# Substitutions in a nanobody against a Tulasnella HPt domain

The starting design is a 113-residue nanobody that sits against a mostly helical face of an HPt domain-containing protein from Tulasnella sp. JGI-2019a.

Target sequence: MEKFEEDSNKPPIDMVAFQEILDLGEDDESFTKTMIQTYYSQADETLEEMKKALARKDLAQLFSLAYFLKDSSITLGVTKVQATCWTIHINSQLKEDDRSGVLDKDEAVKRIGLLVERVGGEIDEAKKWFNKFYPIYVPVDD

Starting nanobody: DVQLVESGGGLVQPGGSLRLSCAASESGSFFFLMAWYRQGPGEQRELVAVIVRSGPEKYADSVKGRFTISRDNAKNMVYLLMSNLRPEDTAVYYCNRHDSGPWGQGTQVTVSS

This is the structural model for those sequences.
């Protein structure tokens, strides 16, 4: 109960959103598992591309990559990744996290660098949760 | 911010075929999950088919074996190939990003007996 159900500000998976995906699968375990596997590979690939774009200070690419990962994350209820990607998306437009002001490019790149590191951990947390939900399922990247 | 435009509908005889297209505006169309819905006269909008990017497809029981959803991510296109059409397939067909958002105008499919 204890260490894994810990009180973070947010649970790693929004069960309301994820239940919609389970309902869509209609208990077709193969459909749902394949969708989750697809998320794993695409999230990892997107994170790699974000690191490359960040090294080039390519804010336009970071804008697109963040939107892509945000969309796939909200679809499966991966709320922490979704929220962090949304902030990357906003900062890529040279705006403050709350959109109340503007950032210069160097400040945006600095903030996005920290957020990209955070997103990596949040993806790993989500994978742990999904793997626990499907206990006979071995993660692709293991 | 991303708009979806449906096309390819028309009038067809029972047993006929149509191919619907869904075009996404701008580069923001790399959606993880895309779906076709339909709404017949006086009916609620219903899910017809769903496709995950580079992943599985799923169909409503009423269209299994007759309809095929596909997508071309490079062109930001989603398709619905409909075959062996029946009068009960008459509806306005919509594409959408499953989780909601604004609906397009749709494309009318009429199967006349």
């Amino acid at each position: 109960m204890e260490k894994f159900e810990e009180d973070s500000n947010k649970p790693p998976i929004d069960m309301v959103a994820f239940q919609e995906i389970l309902d869509l699968g209609e208990d077709d375990e193969s459909f749902t598992k394949t969708m989750i596997q697809t998320y794993y590979s695409q999230a990892d690939e997107t994170l790699e591309e974000m690191k490359k774009a960040l090294a080039r200070k390519d804010l336009a690419q970071l804008f697109s990559l963040a939107y892509f990962l945000k969309d796939s994350s909200i679809t499966l209820g991966v709320t922490k990744v979704q929220a962090t990607c949304w902030t990357i998306h906003i900062n890529s437009q040279l705006k403050e996290d709350d959109r109340s002001g503007v950032l210069d490019k160097d400040e945006a790149v600095k903030r996005i660098g920290l957020l990209v590191e955070r997103v990596g951990g949040e993806i790993d947390e989500a994978k742990k949760w999904f793997n626990k939900f499907y206990p006979i399922y071995v993660p692709v990247d293991d | 911010d991303v708009q979806l435009v449906e096309s390819g509908g028309g009038l067809v005889q029972p047993g006929g075929s149509l191919r619907l297209s869904c075009a996404a505006s701008e580069s923001g169309s790399f959606f993880f999950l895309m779906a076709w819905y339909r709404q017949g006269p006086g009916e609620q909008r219903e899910l017809v088919a769903v496709i995950v990017r580079s992943g599985p497809e799923k169909y409503a029981d009423s269209v299994k074996g007759r309809f095929t959803i596909s997508r071309d991510n490079a062109k930001n296109m989603v398709y619905l190939l409909m075959s062996n059409l029946r009068p009960e397939d008459t509806a306005v067909y919509y594409c959408n990003r499953h989780d909601s958002g604004p609906w397009g105008q749709g494309t009318q499919v009429t199967v006349s007996s």

Residues are numbered sequentially along each chain, without an antibody scheme. Every structure and outcome here comes from prediction, and none from the lab.

In the binder's CDR1, F32 nestles among target M35, T38, Y39, S72, T75 and L76, and its backbone hydrogen-bonds to D71. Binder L33, V50, V52 and P56 cover a neighboring hydrophobic patch around target L24, F31 and M35. Each design is compared with the reference, the best design so far.

## F32K

What does lysine do at binder position 32? It is predicted to bind far more weakly. The design has no reliable placement on the target, so its contacts are unknown. A charged side chain probably suits the ring's largely nonpolar surroundings poorly.

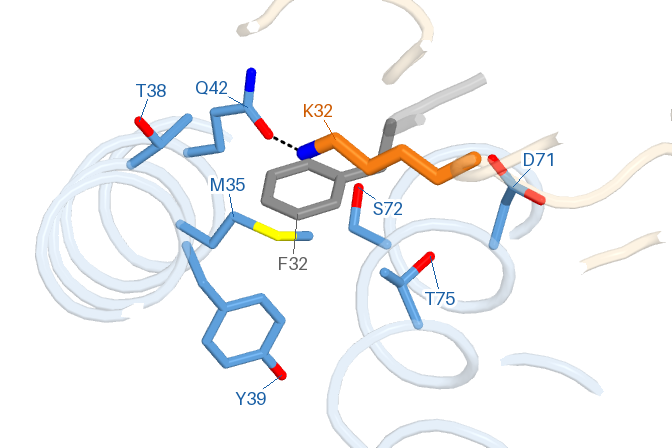
F32K near target M35, Y39 and T75, with the old side chain gray, the new one orange and target residues blue. The close-ups each come from a single predicted structure, whose polar contacts are dashed; the discussion ignores those that don't recur across predictions.

## R53N/K58R

How do these two CDR2 substitutions fare? The design ranks about level with the reference. Binder N53 gives up arginine's packing on target F68 and hydrogen-bonds to Q42. Binder R58 keeps the salt bridge to target E26, adds another to D28 and hydrogen-bonds to the L24 backbone. These extra polar contacts bring no net gain.

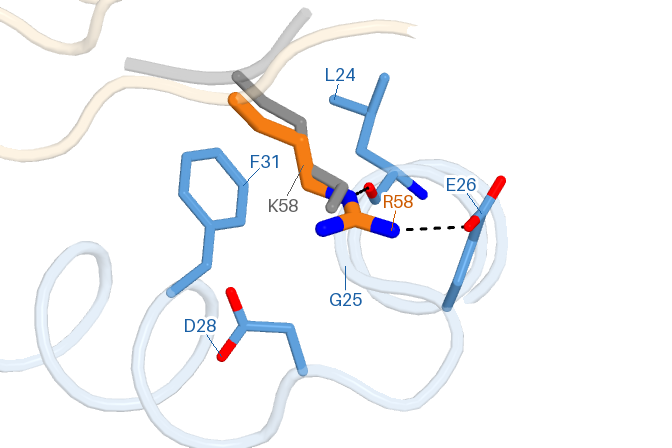
K58R beside target L24, E26 and D28.

## V52E

What happens with an acid at binder position 52? The predicted effect is neutral. Valine packs on target F31 and M35, glutamate on M35 and T38. Binder R53 and S54 gain hydrogen bonds while K58 loses its salt bridge, so gains and losses may cancel.

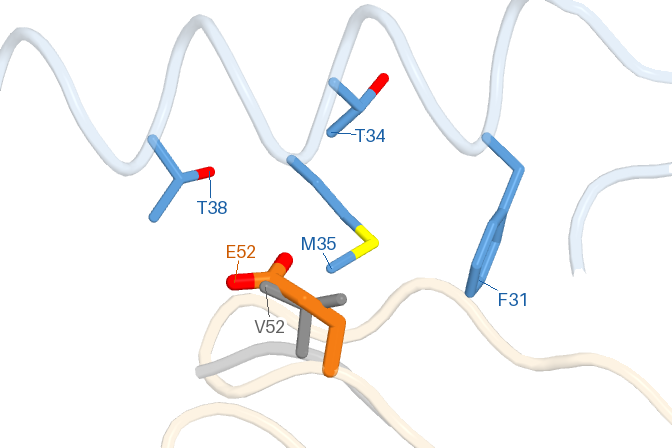
V52E with target F31, M35 and T38.

## L33N/V52I

What comes of pairing asparagine with isoleucine? The design ranks far worse. Binder L33 packs on target L24, M35 and T75, whereas N33 only grazes T75. Binder I52 keeps M35 but loses target F31. Thinner hydrophobic coverage is a plausible cause, though this design alone cannot separate the substitutions.

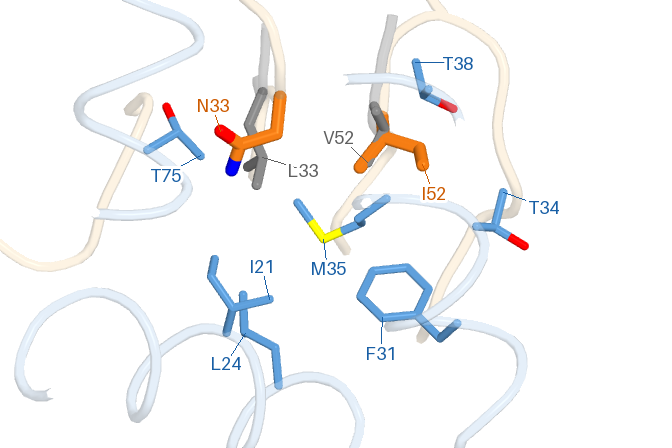
L33N/V52I among target L24, F31, M35 and T75.

## F30T/F32R

What if two CDR1 rings become polar residues? The predicted effect is strongly negative. No dependable pose emerges to replace binder F30's packing on target F68 or F32's broad contacts. The result echoes F32K, although F30T may contribute.

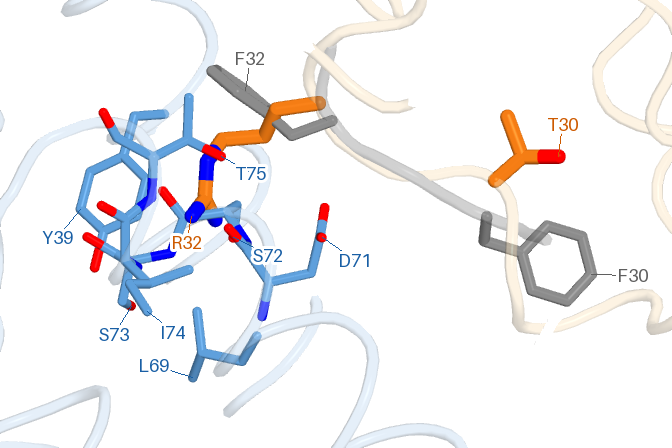
F30T/F32R, laid onto the earlier design's pose, near target Y39, D71 and T75.

## F32V

How does a small hydrophobic residue do at binder position 32? It is predicted to weaken binding sharply. Valine keeps the backbone hydrogen bond to target D71 and packs on S72, but no longer reaches M35, T38, Y39, T75 or L76. The pocket apparently needs bulk as well as nonpolar character.

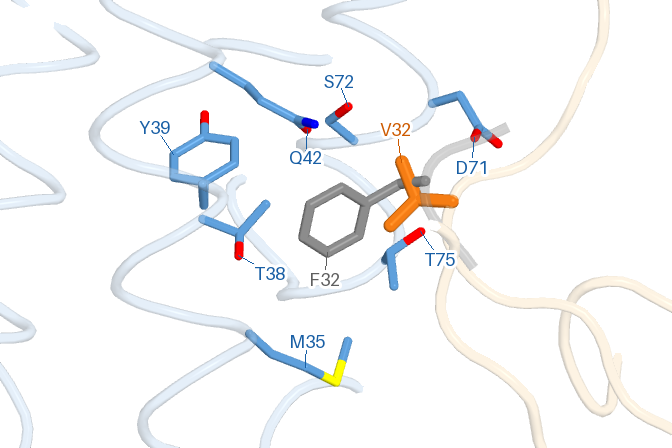
F32V facing target M35, Y39, D71 and S72.

## L33I/V52I

What do two isoleucines do? The ranking is essentially unchanged. Binder I33 keeps target M35 and T75 but lets go of L24, while I52 adds T38 to valine's contacts. This design differs from L33N/V52I only at position 33, which points to asparagine as the cause of that drop.

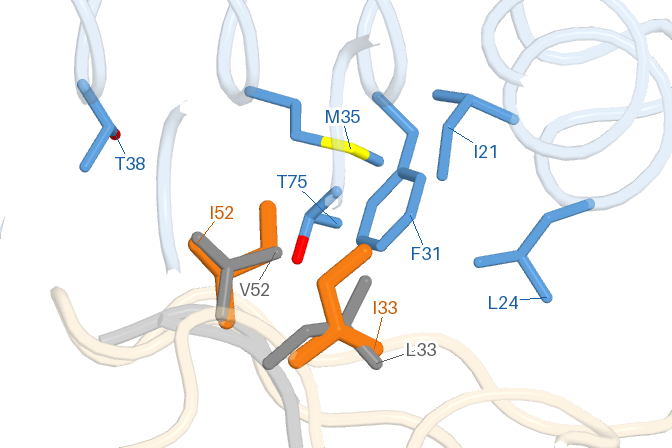
L33I/V52I against target F31, M35, T38 and T75.

## L33E/V52I

And with glutamate at position 33? The design is computed to be unfavorable. Binder E33 still packs on target M35 and T75, and I52 on target F31 and M35. Since isoleucine is tolerated here and asparagine is not, the likely cost is a polar group in a nonpolar patch.

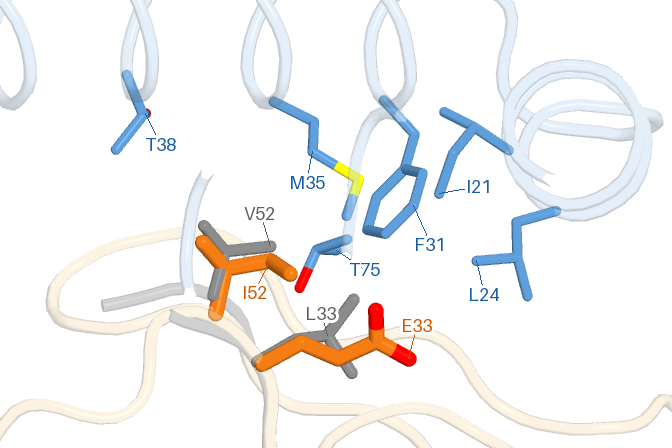
L33E/V52I with target L24, M35 and T75.

## H98R

What does arginine do at this CDR3 position? It is predicted to bind more tightly. Histidine packs on target L24, whereas arginine forms a salt bridge with E20. That charge pairing may outweigh the loss of binder K58's bridge to target E26. H98R is carried forward as the new reference.

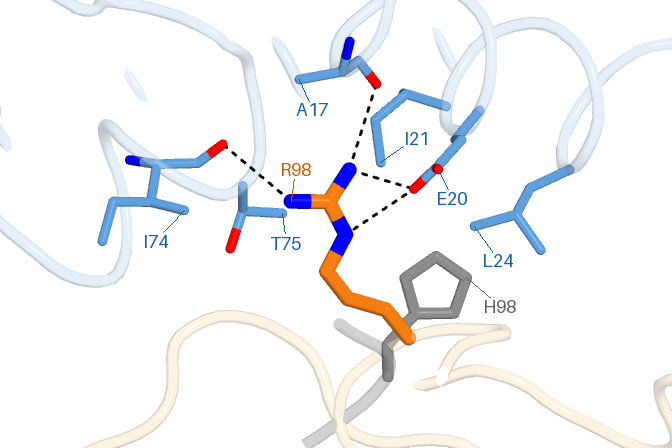
H98R near target E20 and L24.

## F32T/L33S

How do small hydroxyl side chains fare in CDR1? The design ranks much worse, and its position on the target is uncertain. Both binder residues that pack on target M35 and T75 become smaller and polar, probably removing much of the hydrophobic core.

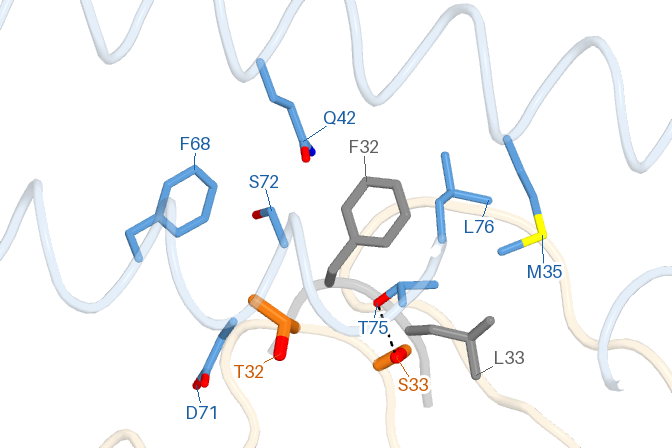
F32T/L33S near target M35, T75 and L76.

## G55T/P56G

What follows from shifting a CDR2 glycine along by one position? The predicted effect is negative. Binder position 55 only brushes target T38 either way. Proline packs on target F31, T34 and M35, while glycine makes just glancing contact with the first two. Lost packing or altered loop flexibility could be responsible.

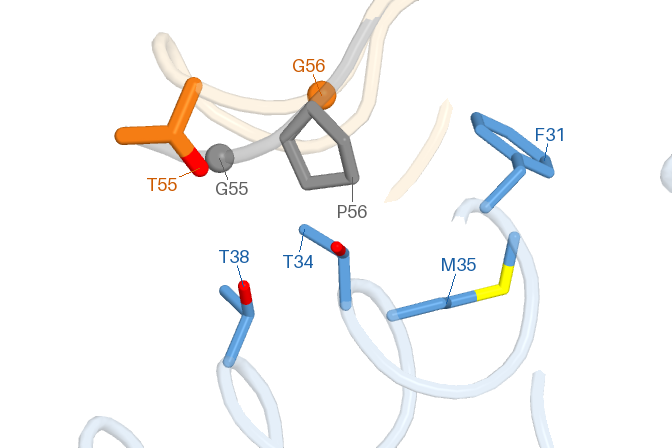
G55T/P56G beside target F31, T34, M35 and T38.

## S100R

What does another CDR3 arginine do? It is computed to make little difference. Binder S100 has no consistent target contact, and R100 forms a salt bridge with E20. R98 already pairs with that acid in the reference, so a second partner may be redundant.

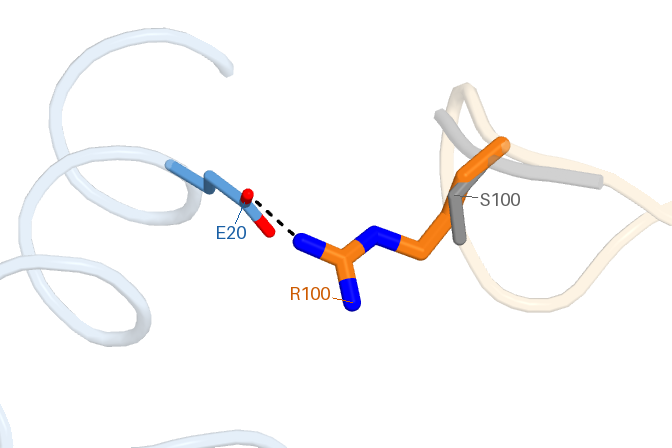
S100R with target E20.

## F30N/S100R

What if F30N accompanies that arginine? The pair is predicted to strengthen binding. Binder N30 gives up the ring's packing on target F68 and only skims Y67 and D71. R100 again pairs with target E20, binder R53 gains a hydrogen bond to target Q42, and K58 regains its bridge to target E26.

S100R alone is neutral, so F30N seems to matter, by itself or in combination, though its own contacts do not explain why. Both substitutions join H98R in the new reference.

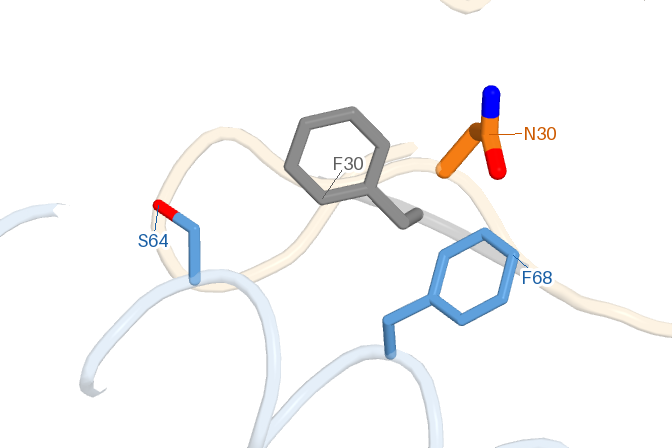
F30N near target S64 and F68.

## V52I/R53S

How do these adjacent CDR2 substitutions fare? The design ranks worse. Binder I52 touches the same target residues as valine. Binder S53 keeps a hydrogen bond to target Q42 but lacks arginine's additional backbone hydrogen bond and its packing on F68. The contacts cast suspicion on position 53 without isolating it.

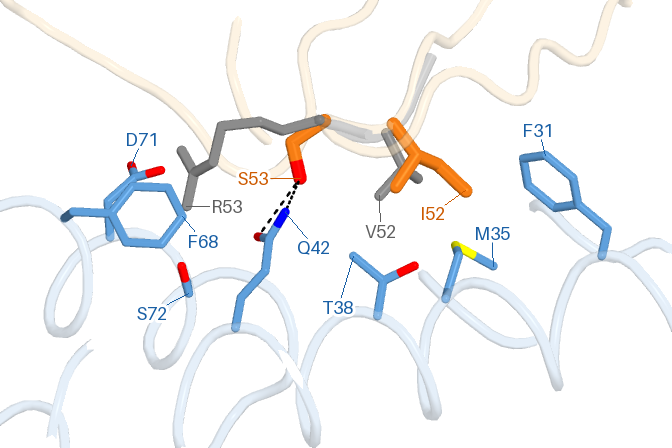
V52I/R53S with target M35, Q42 and F68.

## V52I/E57T

What about V52I with threonine at position 57? The combination is computed to be unfavorable. Binder I52 loses valine's contact with target T38, and position 57 stays on the fringe of target F31 either way. Binder L33 also loses target M35, and P56 loses target F31. Packing may have loosened, but neither substitution can be singled out.

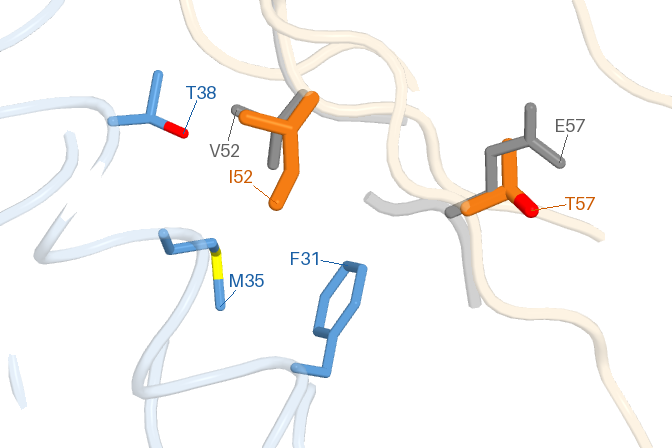
V52I/E57T beside target F31, M35 and T38.

## R53S

What does this serine do alone? It is predicted to bind more weakly. Again the binder keeps a hydrogen bond to target Q42 but loses the backbone one and the F68 packing. R53S is therefore enough to cause a drop, perhaps because serine is too short to serve both target residues.

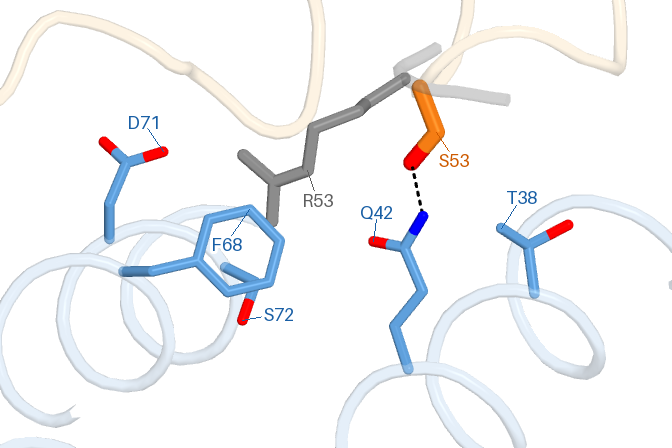
R53S near target Q42 and F68.

## F31L/P56A

What happens when these two rings are replaced? The predicted effect is large and negative. Binder F31 packs on target Y67 and D71, whereas leucine hardly reaches D71. Binder A56 only grazes target F31 and T34 and loses proline's contact with M35. Two patches thin at once, so either could be responsible.

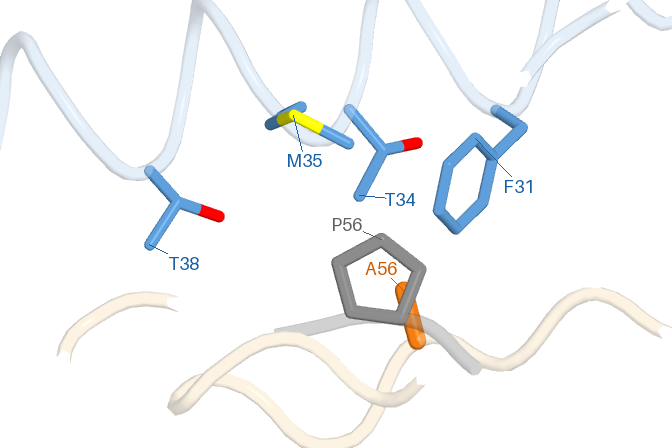
P56A against target F31, T34 and M35.

## The final design: F30N/H98R/S100R

The best design overall carries these three substitutions. It ranks better than the start, and its predicted interface is moderately confident.

Final nanobody: DVQLVESGGGLVQPGGSLRLSCAASESGSNFFLMAWYRQGPGEQRELVAVIVRSGPEKYADSVKGRFTISRDNAKNMVYLLMSNLRPEDTAVYYCNRRDRGPWGQGTQVTVSS

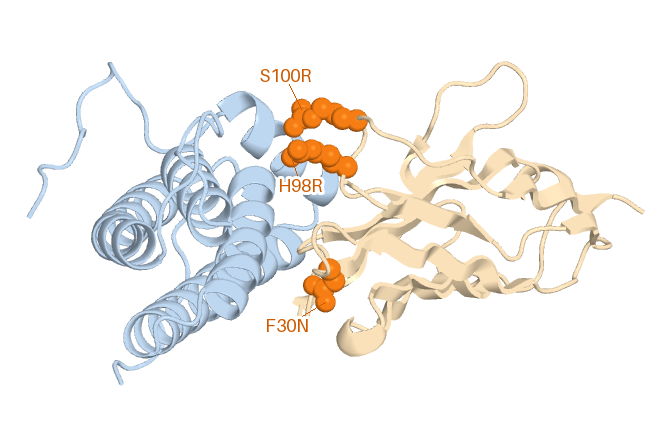
The whole final complex, with the target pale blue, the binder pale orange and side chains that differ from the start as orange spheres.

## What this target wants

The predictions favor a hydrophobic core with polar contacts around it. Binder position 32 needs a large nonpolar side chain among target M35, Y39, S72, T75 and L76, and no replacement tried matches phenylalanine. Position 33 suits leucine or isoleucine against target M35 and T75. Binder F31 and P56 look worth keeping, although each is changed only alongside another residue. Position 52 is more forgiving, tolerating even glutamate.

Around the core, the predictions favor arginine over serine at binder position 53, by target Q42 and F68, while asparagine is neutral when paired with K58R. Lysine or arginine at 58 complements the target's acidic E26 loop. CDR3 benefits from a positive charge near target E20, a salt bridge made by R100 in the final model. Position 30 needs no ring, and asparagine is favored there alongside R100.

Avoid small or charged residues at binder position 32 and polar ones at 33, and do not assume that an extra salt bridge will improve predicted binding.